# Side-chain preferences of a minibinder against sigma-70 region 2

## The site and the starting design

A tyrosine on one of the target's helices was the landmark of the site, offering both an aromatic face for packing and a hydroxyl for hydrogen bonding. The target was sigma-70 region 2 from Peptostreptococcus, and the binder was a 68-residue miniprotein.

Target sequence: MNFEDIFDKYFDKVYKFINMKTLNHMDAEDIALLVFEKVHANLDTYSSSKSSFETWLFSIVRNEIASFYRKKQIQTVSMDATGPLVDTDQSPEKIVEMTDINSDLKLALAKLSDKERTIIAYKYGADMKNTDIGDLLGISSANVGVVLFRALKKLKKELQKDNL

Starting binder: MSILERFARRTLRQLEAYEASPAGKTAMGRRVLRAIQAGAAIIFYILSGELPDPDEIMEVMRRVLEGE

The two are predicted to dock like this:
């Protein structure tokens, strides 16, 4: 399978995962492109004897998310005295429109812990089985199921707050 | 109207408007639309107990509004 086939097959899964985990479609776009730059550069080092392709791919995804926000966090600390730059090239209107389009879900997802949101993103964004999620996170598939149940219960509670 | 019907009506209107918009017709806009559809499928699951395929969520919501 060459890079173009991999990009076509996996880009939407990777983007959906990142978007659900980060709740920021502009960051998700940037991170997804960085992920596929890394896939392109490192595809010849992938070994099916070490892991499945999805496991390898999503290890890159996790690393790029962490790297992106560590870099952004460093920038935020150095800018605390000056306030945030509104600044990015990202349009405020696009951010507002995305929030308005799916604001109920975004607000509910924001109430989840990082672990809960990550597992939701694997399950429903990347369409992964509980066993594969467990393998990636180093926990049992039963534990994945418990976290999913807890996360969905929290989401239901949050969604019901806004029905008035 | 039930909570599910209110969600379906509001969300279907928003998705149709986005899909028809200039932003929704770009390659990246279609990826954003699919992410929103995935989120809508989760909410639908929470409200109905059935997890629809995200690619079918707009048709599923239309069926809810038709009284199916």
């Amino acid at each position: 399978m060459n890079f173009e086939d991999i990009f076509d097959k996996y880009f939407d899964k990777v983007y959906k995962f990142i978007n659900m985990k980060t709740l920021n479609h502009m960051d998700a776009e940037d991170i997804a492109l960085l992920v596929f730059e890394k896939v392109h550069a490192n595809l010849d080092t992938y070994s099916s004897s070490k892991s499945s392709f999805e496991t390898w791919l999503f290890s890159i995804v996790r690393n790029e998310i962490a790297s992106f926000y560590r870099k952004k966090q460093i920038q935020t600390v150095s800018m605390d005295a000056t306030g945030p730059l509104v600044d990015t090239d990202q349009s405020p209107e696009k951010i507002v429109e995305m929030t308005d389009i799916n604001s109920d879900l975004k607000l509910a997802l924001a109430k989840l812990s990082d672990k809960e949101r990550t597992i939701i993103a694997y399950k429903y964004g990347a369409d992964m089985k509980n066993t594969d999620i467990g393998d990636l996170l180093g926990i049992s598939s039963a534990n994945v199921g418990v976290v999913l149940f807890r996360a969905l219960k929290k989401l239901k509670k949050e969604l019901q707050k806004d029905n008035l | 109207m039930s909570i599910l019907e209110r969600f379906a009506r509001r969300t279907l209107r928003q998705l149709e408007a986005y899909e028809a918009s200039p932003a929704g017709k770009t390659a990246m806009g279609r990826r954003v639309l699919r992410a929103i559809q995935a989120g809508a499928a989760i909410i639908f699951y929470i409200l109905s107990g059935e997890l629809p395929d995200p690619d079918e969520i707009m048709e599923v919501m239309r069926r809810v509004l038709e009284g199916e």

All structures were computed, and the consequences of each swap were judged from those predictions, with nothing measured.

In the starting model, the binder's first helix placed Arg10 in a salt bridge with target Asp104, and Gln14 and Tyr18 against target Ile101. Its second helix ran from target Phe11 and Glu29, past the landmark Tyr124, to a hydrophobic patch formed by target Leu105, Leu152, Leu155 and Leu159. Each variant was compared with its parent, the best design up to that point, and its swaps were carried forward only if it ranked higher.

## The second helix and the adjoining loop

The first variant carried methionine in place of Ile43 and glutamate in place of Ile46, and predicted affinity fell. In the parent, Ile43 lay against target Leu105 and Leu159, and Ile46 against target Leu152, Leu155, Lys156 and Leu159. The variant could not be placed reliably on the target. A carboxylate among leucines was a plausible cause, although the methionine may have contributed.

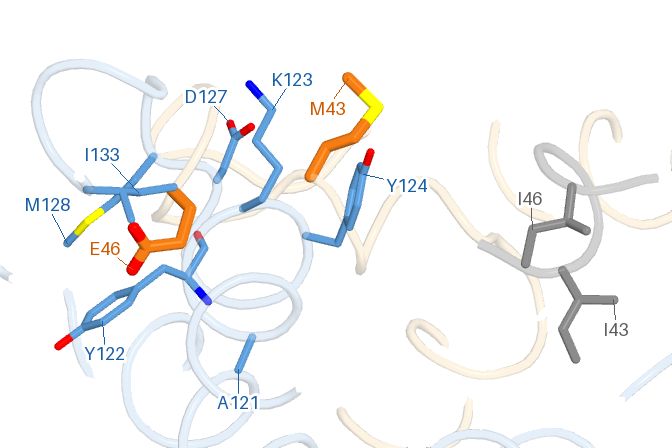
Glutamate in place of Ile46 and methionine in place of Ile43, overlaid on the parent's pose, with old side chains gray, new ones orange and target residues, including Tyr122, Tyr124 and Met128, blue. The close-ups each come from a single predicted structure, whose polar contacts are dashed; the text follows the consensus of the predictions, so the two can differ.

Glutamine in place of Met28, with isoleucine in place of Leu51, was predicted to weaken binding. Met28 had rested on target Glu29, and the loop residue Leu51 on target Tyr124. The modelled complex was too uncertain to show what either replacement did.

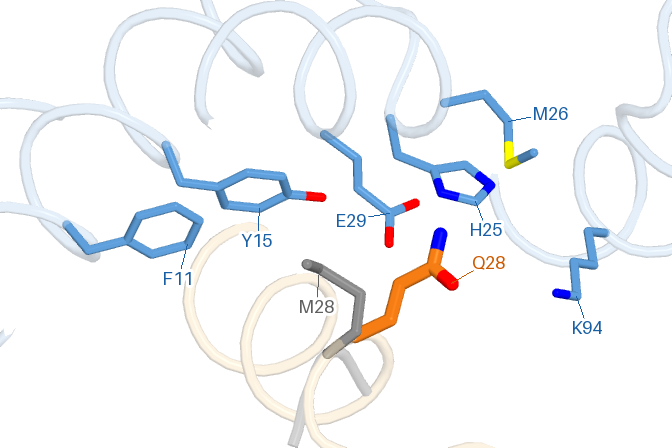
Glutamine in place of Met28, overlaid on the parent's pose, with target Phe11, Tyr15 and Glu29.

Tryptophan in place of Ile36 and leucine in place of Ile42 produced a large predicted gain. Ile36 had touched target Met98, Ile101 and Asn102. The tryptophan exchanged Met98 for target His25, and added a hydrogen bond to target Asp100 and a backbone hydrogen bond to Asn102. Leu42 kept its predecessor's contact with target Tyr124 while trading target Met20 for Leu105, and binder Val32 came to rest on target Tyr15. An indole, with its broad surface and hydrogen-bond donor, probably suited the partly polar target loop, but the two swaps were not tested separately. This variant became the parent.

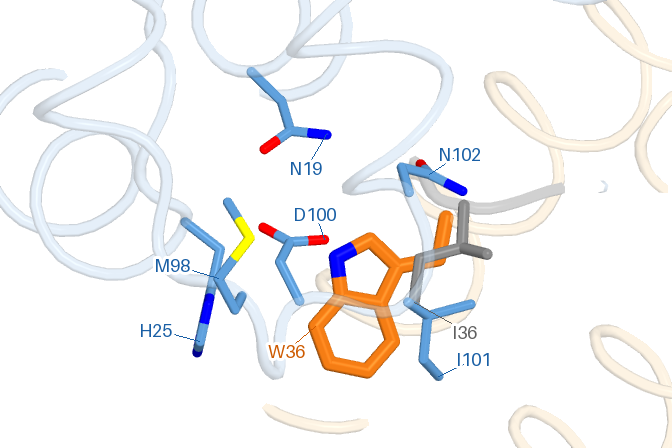
Tryptophan in place of Ile36, with target His25, Asp100, Ile101 and Asn102.

## The arginines and the leucine patch

With aspartate in place of Arg31 and threonine in place of Leu51, predicted affinity fell sharply. Arg31 had lain on target Phe11 and formed a salt bridge with target Asp12. Aspartate kept only the packing and presumably set like charges near each other. Thr51 gave up a marginal contact with target Tyr124, and binder Leu15, Ala35 and Leu42 lost their respective contacts with target Ile101, Lys16 and Leu105.

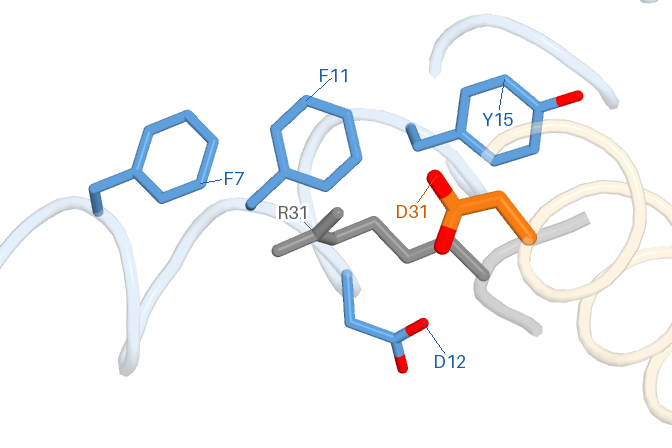
Aspartate in place of Arg31, with target Phe7, Phe11, Asp12 and Tyr15.

Phenylalanine in place of Arg10, paired with proline in place of Leu51, gave a predicted loss. The ring settled on target Ile101, but the salt bridge to target Asp104 disappeared. Pro51 made no lasting contact, and binder Trp36 lost its backbone hydrogen bond to target Asn102. The new packing apparently did not make up for these losses.

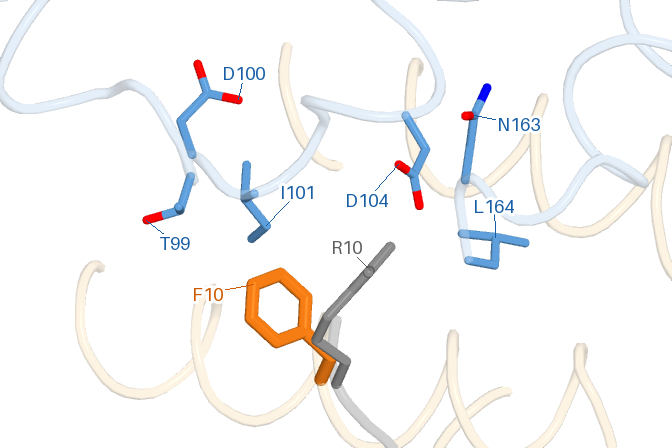
Phenylalanine in place of Arg10, with target Ile101 and Asp104.

A variant with histidine in place of Tyr45 and valine in place of Ile46 was predicted to bind more weakly. His45 still met target Tyr124 and Leu152, whereas the shorter Val46 no longer reached Leu152. Binder Trp36 also parted from target His25. Both replacements offered less nonpolar surface, which may have left the leucine patch less well covered.

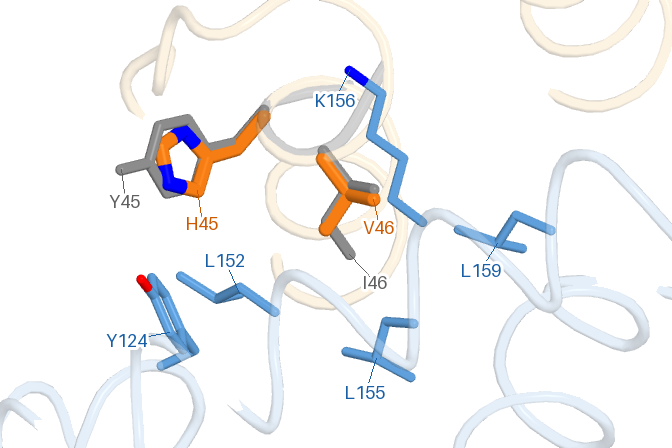
Valine in place of Ile46 and histidine in place of Tyr45, with target Tyr124, Leu152, Leu155 and Leu159.

Isoleucine in place of Arg6 and aspartate in place of Ile43 brought a large predicted loss. Arg6 had lain against target Leu164 and hydrogen-bonded to its backbone, while Ile43 had covered target Leu105 and Leu159. No dependable binding arrangement emerged. The cost of stripping water from a short, charged side chain beside leucines was one likely explanation, and removal of the arginine another.

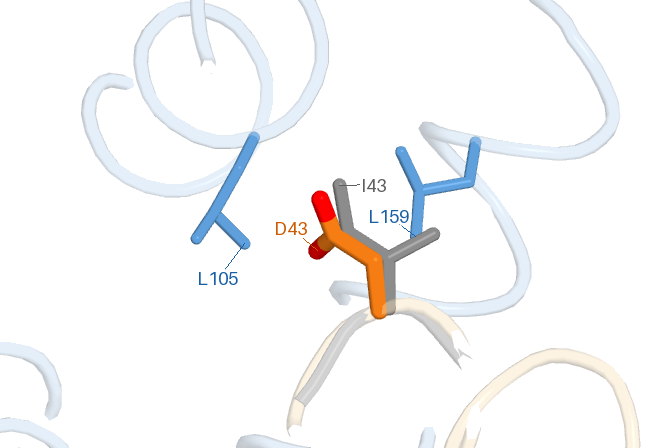
Aspartate in place of Ile43, overlaid on the parent's pose, with target Leu105 and Leu159.

## The target loop and the salt bridges

Valine in place of Ile3, together with glutamine in place of Trp36, was predicted to weaken binding greatly. Val3 retained target Leu164 but lost target Gln160. Gln36 hydrogen-bonded to both the side chain and the backbone of target Asn102, yet lacked the tryptophan's contacts with target His25 and Asp100. This suggested that polar bonds alone could not replace the ring, although the valine may have shared responsibility.

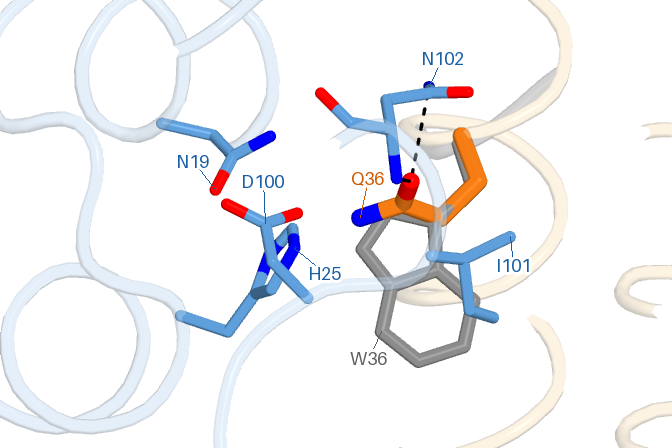
Glutamine in place of Trp36, with target His25, Asp100, Ile101 and Asn102.

When phenylalanine in place of Arg10 was combined with tryptophan in place of Leu51, predicted affinity fell steeply. The bridge to target Asp104 was again absent, and Phe10 only grazed target Ile101. Trp51 leaned on target Tyr124, but binder Leu42 lost target Leu105. This variant differed from the earlier Phe10 variant only at position 51, so the bulky ring seemed less well tolerated there than proline, despite making more contact.

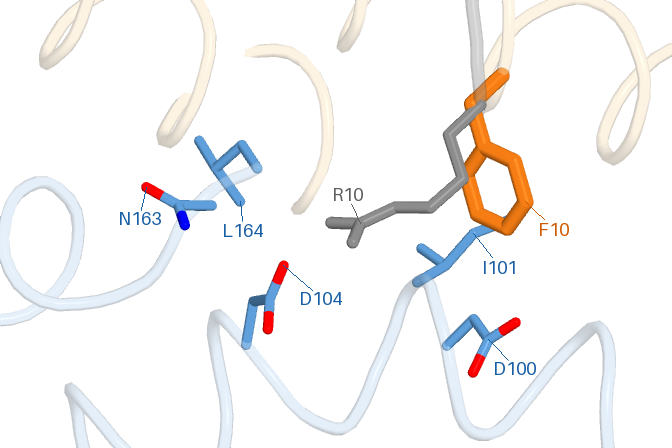
Phenylalanine in place of Arg10, with target Ile101, Asp104 and Leu164.

Glycine in place of Arg34 and aspartate in place of Ile46 led to a large predicted loss. The swaps removed a salt bridge to target Asp12 and a hydrophobic side chain from the leucine patch, and the binder's position became uncertain. Glycine tends to destabilize helices, and the aspartate probably faced the same difficulty as glutamate had at position 46.

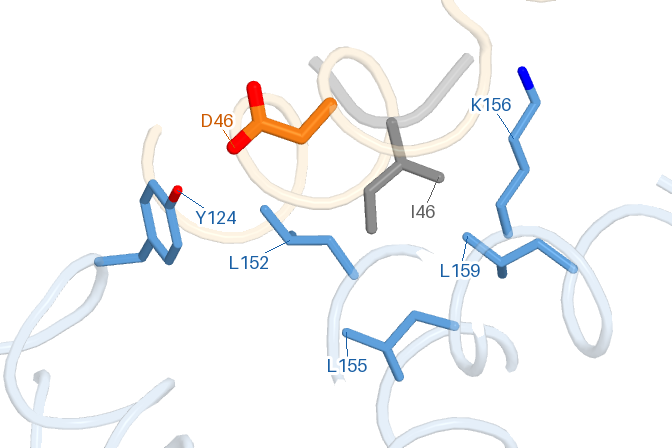
Aspartate in place of Ile46, overlaid on the parent's pose, with target Leu152, Leu155, Lys156 and Leu159.

With lysine in place of Arg31 and phenylalanine in place of Tyr45, predicted affinity fell. Lys31 preserved both the packing on target Phe11 and the bridge to target Asp12, and Phe45 stayed against target Tyr124 and Leu152. The contacts did not explain the result.

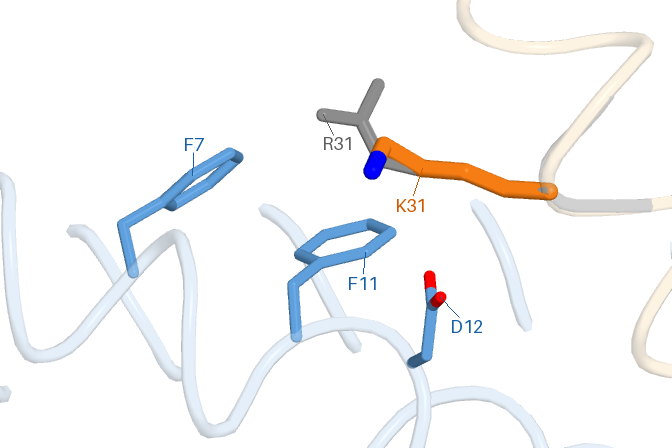
Lysine in place of Arg31, with target Phe7, Phe11 and Asp12.

Valine in place of Trp36 and histidine in place of Tyr45 were predicted to weaken binding substantially. Val36 touched target Met98 and Ile101, without the tryptophan's hydrogen bonds or its reach to target His25. His45 kept target Tyr124 but this time lost Leu152. A new contact between binder Gln14 and target Asp100 evidently did not compensate.

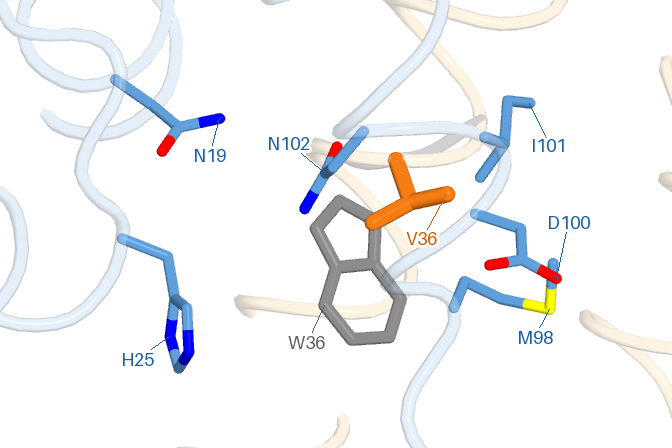
Valine in place of Trp36, with target His25, Met98, Asp100 and Ile101.

## Position 38 and the first helix

Pairing valine in place of Trp36 with phenylalanine in place of Ala38 gave a large predicted loss. Ala38 had only brushed target Lys16, Met20 and Tyr124, whereas the phenylalanine pressed against these and target Gly125. Val36, however, touched only target Met98, and binder Val32 and Ala35 lost target Tyr15 and Lys16, respectively. The added bulk may have displaced the helix, though the missing tryptophan could also have accounted for the outcome.

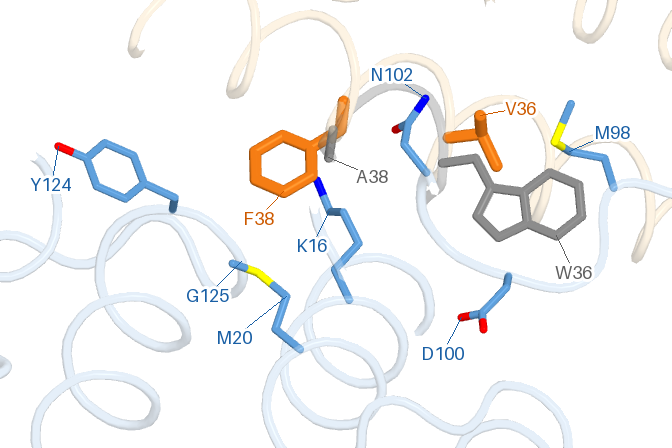
Valine in place of Trp36 and phenylalanine in place of Ala38, with target Lys16, Met20, Met98 and Tyr124.

For proline in place of Arg6 and phenylalanine in place of Arg10, the predicted loss was large. Pro6 had no persistent contact where arginine had held target Leu164, and Phe10 exchanged the bridge to target Asp104 for a glancing touch on Ile101. Proline, which lacks a backbone amide hydrogen, may also have disturbed the first helix.

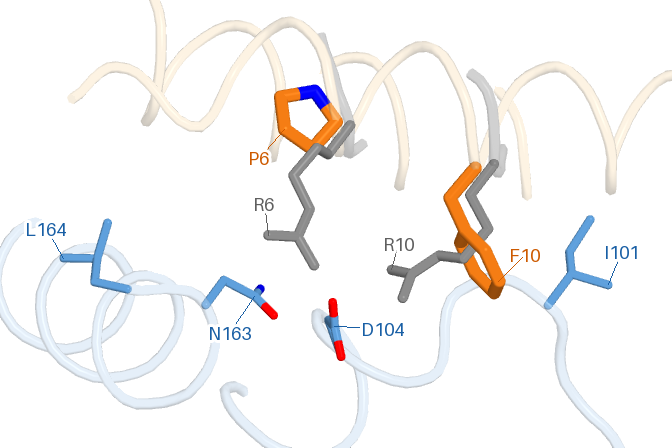
Phenylalanine in place of Arg10 and proline in place of Arg6, with target Ile101, Asp104 and Leu164.

The next variant had valine in place of Leu15 and leucine in place of Ala38, and its predicted affinity fell markedly. Binder Val15 no longer reached target Ile101, while Leu38 lay against target Lys16 and Met20. Binder Gln14 also lost Ile101, and Trp36 lost target His25 and its backbone hydrogen bond to Asn102. Binder Tyr18 and Trp36 now touched target Met98. As with phenylalanine, a larger residue at position 38 gained local contact while others were lost, consistent with a shift in how the binder sat.

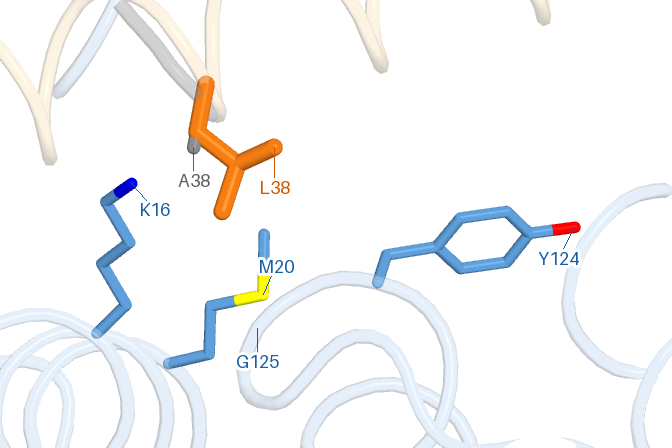
Leucine in place of Ala38, with target Lys16, Met20, Tyr124 and Gly125.

Asparagine in place of Arg6 and histidine in place of Arg34 lowered predicted affinity. Asn6 did not maintain the contact with target Leu164, and His34 merely skimmed target Asp12 and Lys16 where arginine had formed a salt bridge to Asp12. Both replacements were shorter and largely uncharged, so reach and charge may each have mattered.

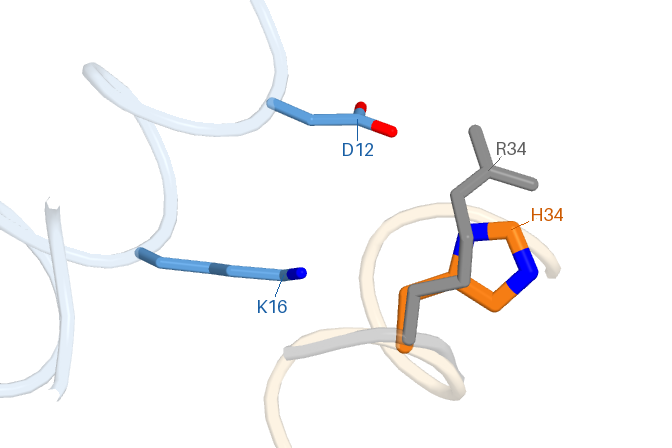
Histidine in place of Arg34, with target Asp12 and Lys16.

## Positions facing target Ile101, Leu159 and Tyr15

With lysine in place of Gln14 and glutamine in place of Ile43, predicted affinity rose. Lys14 rested on target Ile101 as the glutamine had, and Gln43 kept target Leu159 but not Leu105. Binder Arg31 gained target Phe7, while binder Ile3 lost target Leu164. These contacts offered no clear explanation. Lysine may have complemented the nearby target Asp100 and Asp104, but no salt bridge from it was seen, and neither swap was isolated. Both were carried forward in the new parent.

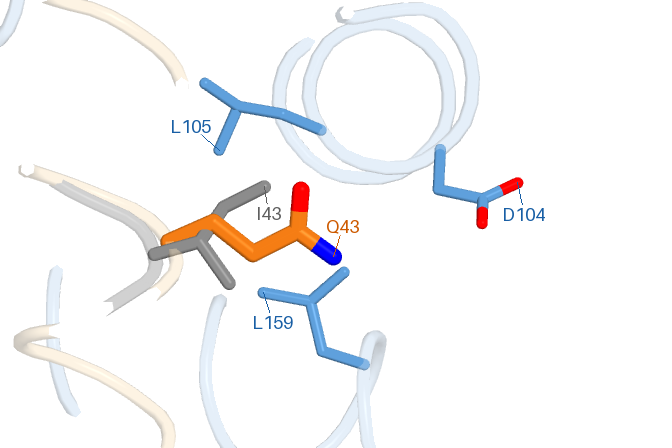
Glutamine in place of Ile43, with target Asp104, Leu105 and Leu159.

Isoleucine in place of Leu15 and leucine in place of Ala35 were predicted to weaken binding greatly. Each kept its target partners, Ile101 for position 15 and Tyr15, Lys16 and Asn19 for position 35. Nearby, however, binder Met28 lost target Phe11 and Tyr15, and binder Val32 also lost Tyr15. Leu35 may have acted as a wedge, lifting the start of the second helix.

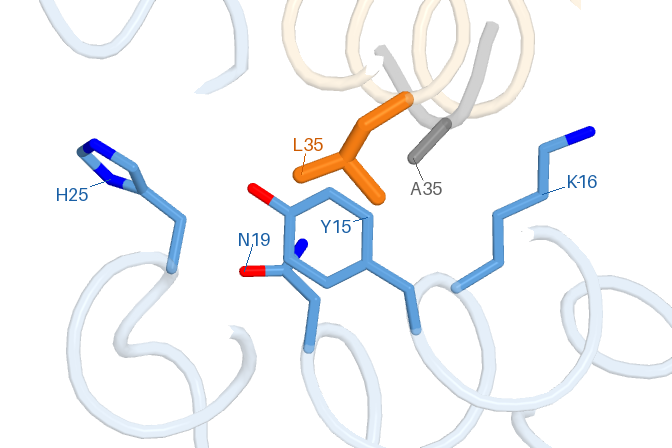
Leucine in place of Ala35, with target Tyr15, Lys16, Asn19 and His25.

Isoleucine in place of Gln43, accompanied by glutamate in place of Tyr45, resulted in a large predicted loss. Ile43 recovered target Leu105, while Glu45 hydrogen-bonded to target Tyr124 but gave up the ring's packing on Tyr124 and Leu152. Among other shifts, binder Arg31 traded target Phe7 for a bridge to Asp12, and binder Met28 and Ala35 lost target Tyr15 and Asn19, respectively. Because the previous parent had accommodated Ile43, the glutamate seemed the likelier cause, though it was not tested alone.

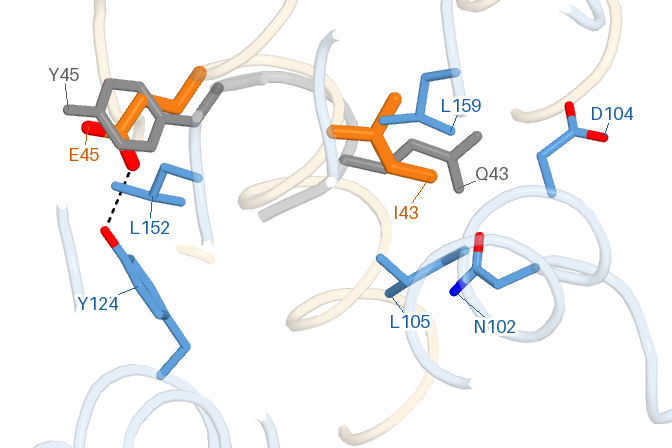
Isoleucine in place of Gln43 and glutamate in place of Tyr45, with target Leu105, Tyr124, Leu152 and Leu159.

## The interface as a whole

The best design carried lysine in place of Gln14, tryptophan in place of Ile36, leucine in place of Ile42 and glutamine in place of Ile43. Its interface was modelled with confidence, and its predicted gain over the start was large.

Final binder: MSILERFARRTLRKLEAYEASPAGKTAMGRRVLRAWQAGAALQFYILSGELPDPDEIMEVMRRVLEGE

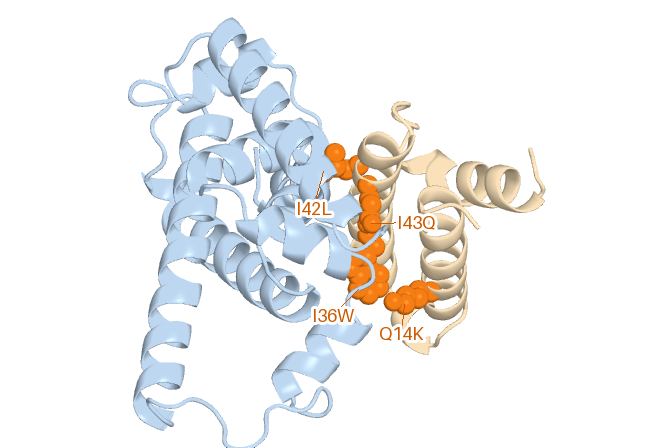
The final complex, with the target pale blue, the binder pale orange and side chains that differ from the start shown as orange spheres.

The predictions favored an interface carried mainly by the binder's second helix, although paired swaps made each positional preference an inference. Tryptophan was preferred at position 36, where it spanned target His25 and the loop from Asp100 to Asn102. Leu42, Tyr45 and Ile46 supplied aliphatic and aromatic surface for target Tyr124 and the leucine patch, while position 43 accepted a neutral glutamine. Small alanines were favored at positions 35 and 38, and arginines at 31 and 34 beside target Phe11 and Asp12. Met28 and Leu51 were best left unchanged. On the first helix, Lys14 and Leu15 covered target Ile101. Keeping Arg6 and Arg10 was also favored, although neither featured among the final model's contacts.

The predictions argued against acidic residues at positions 31, 43, 45 and 46, smaller side chains at 36, added bulk at 35, 38 and 51, and proline or glycine within the helices. Extra contact at one position was a poor guide to predicted affinity when packing elsewhere along the binder was lost.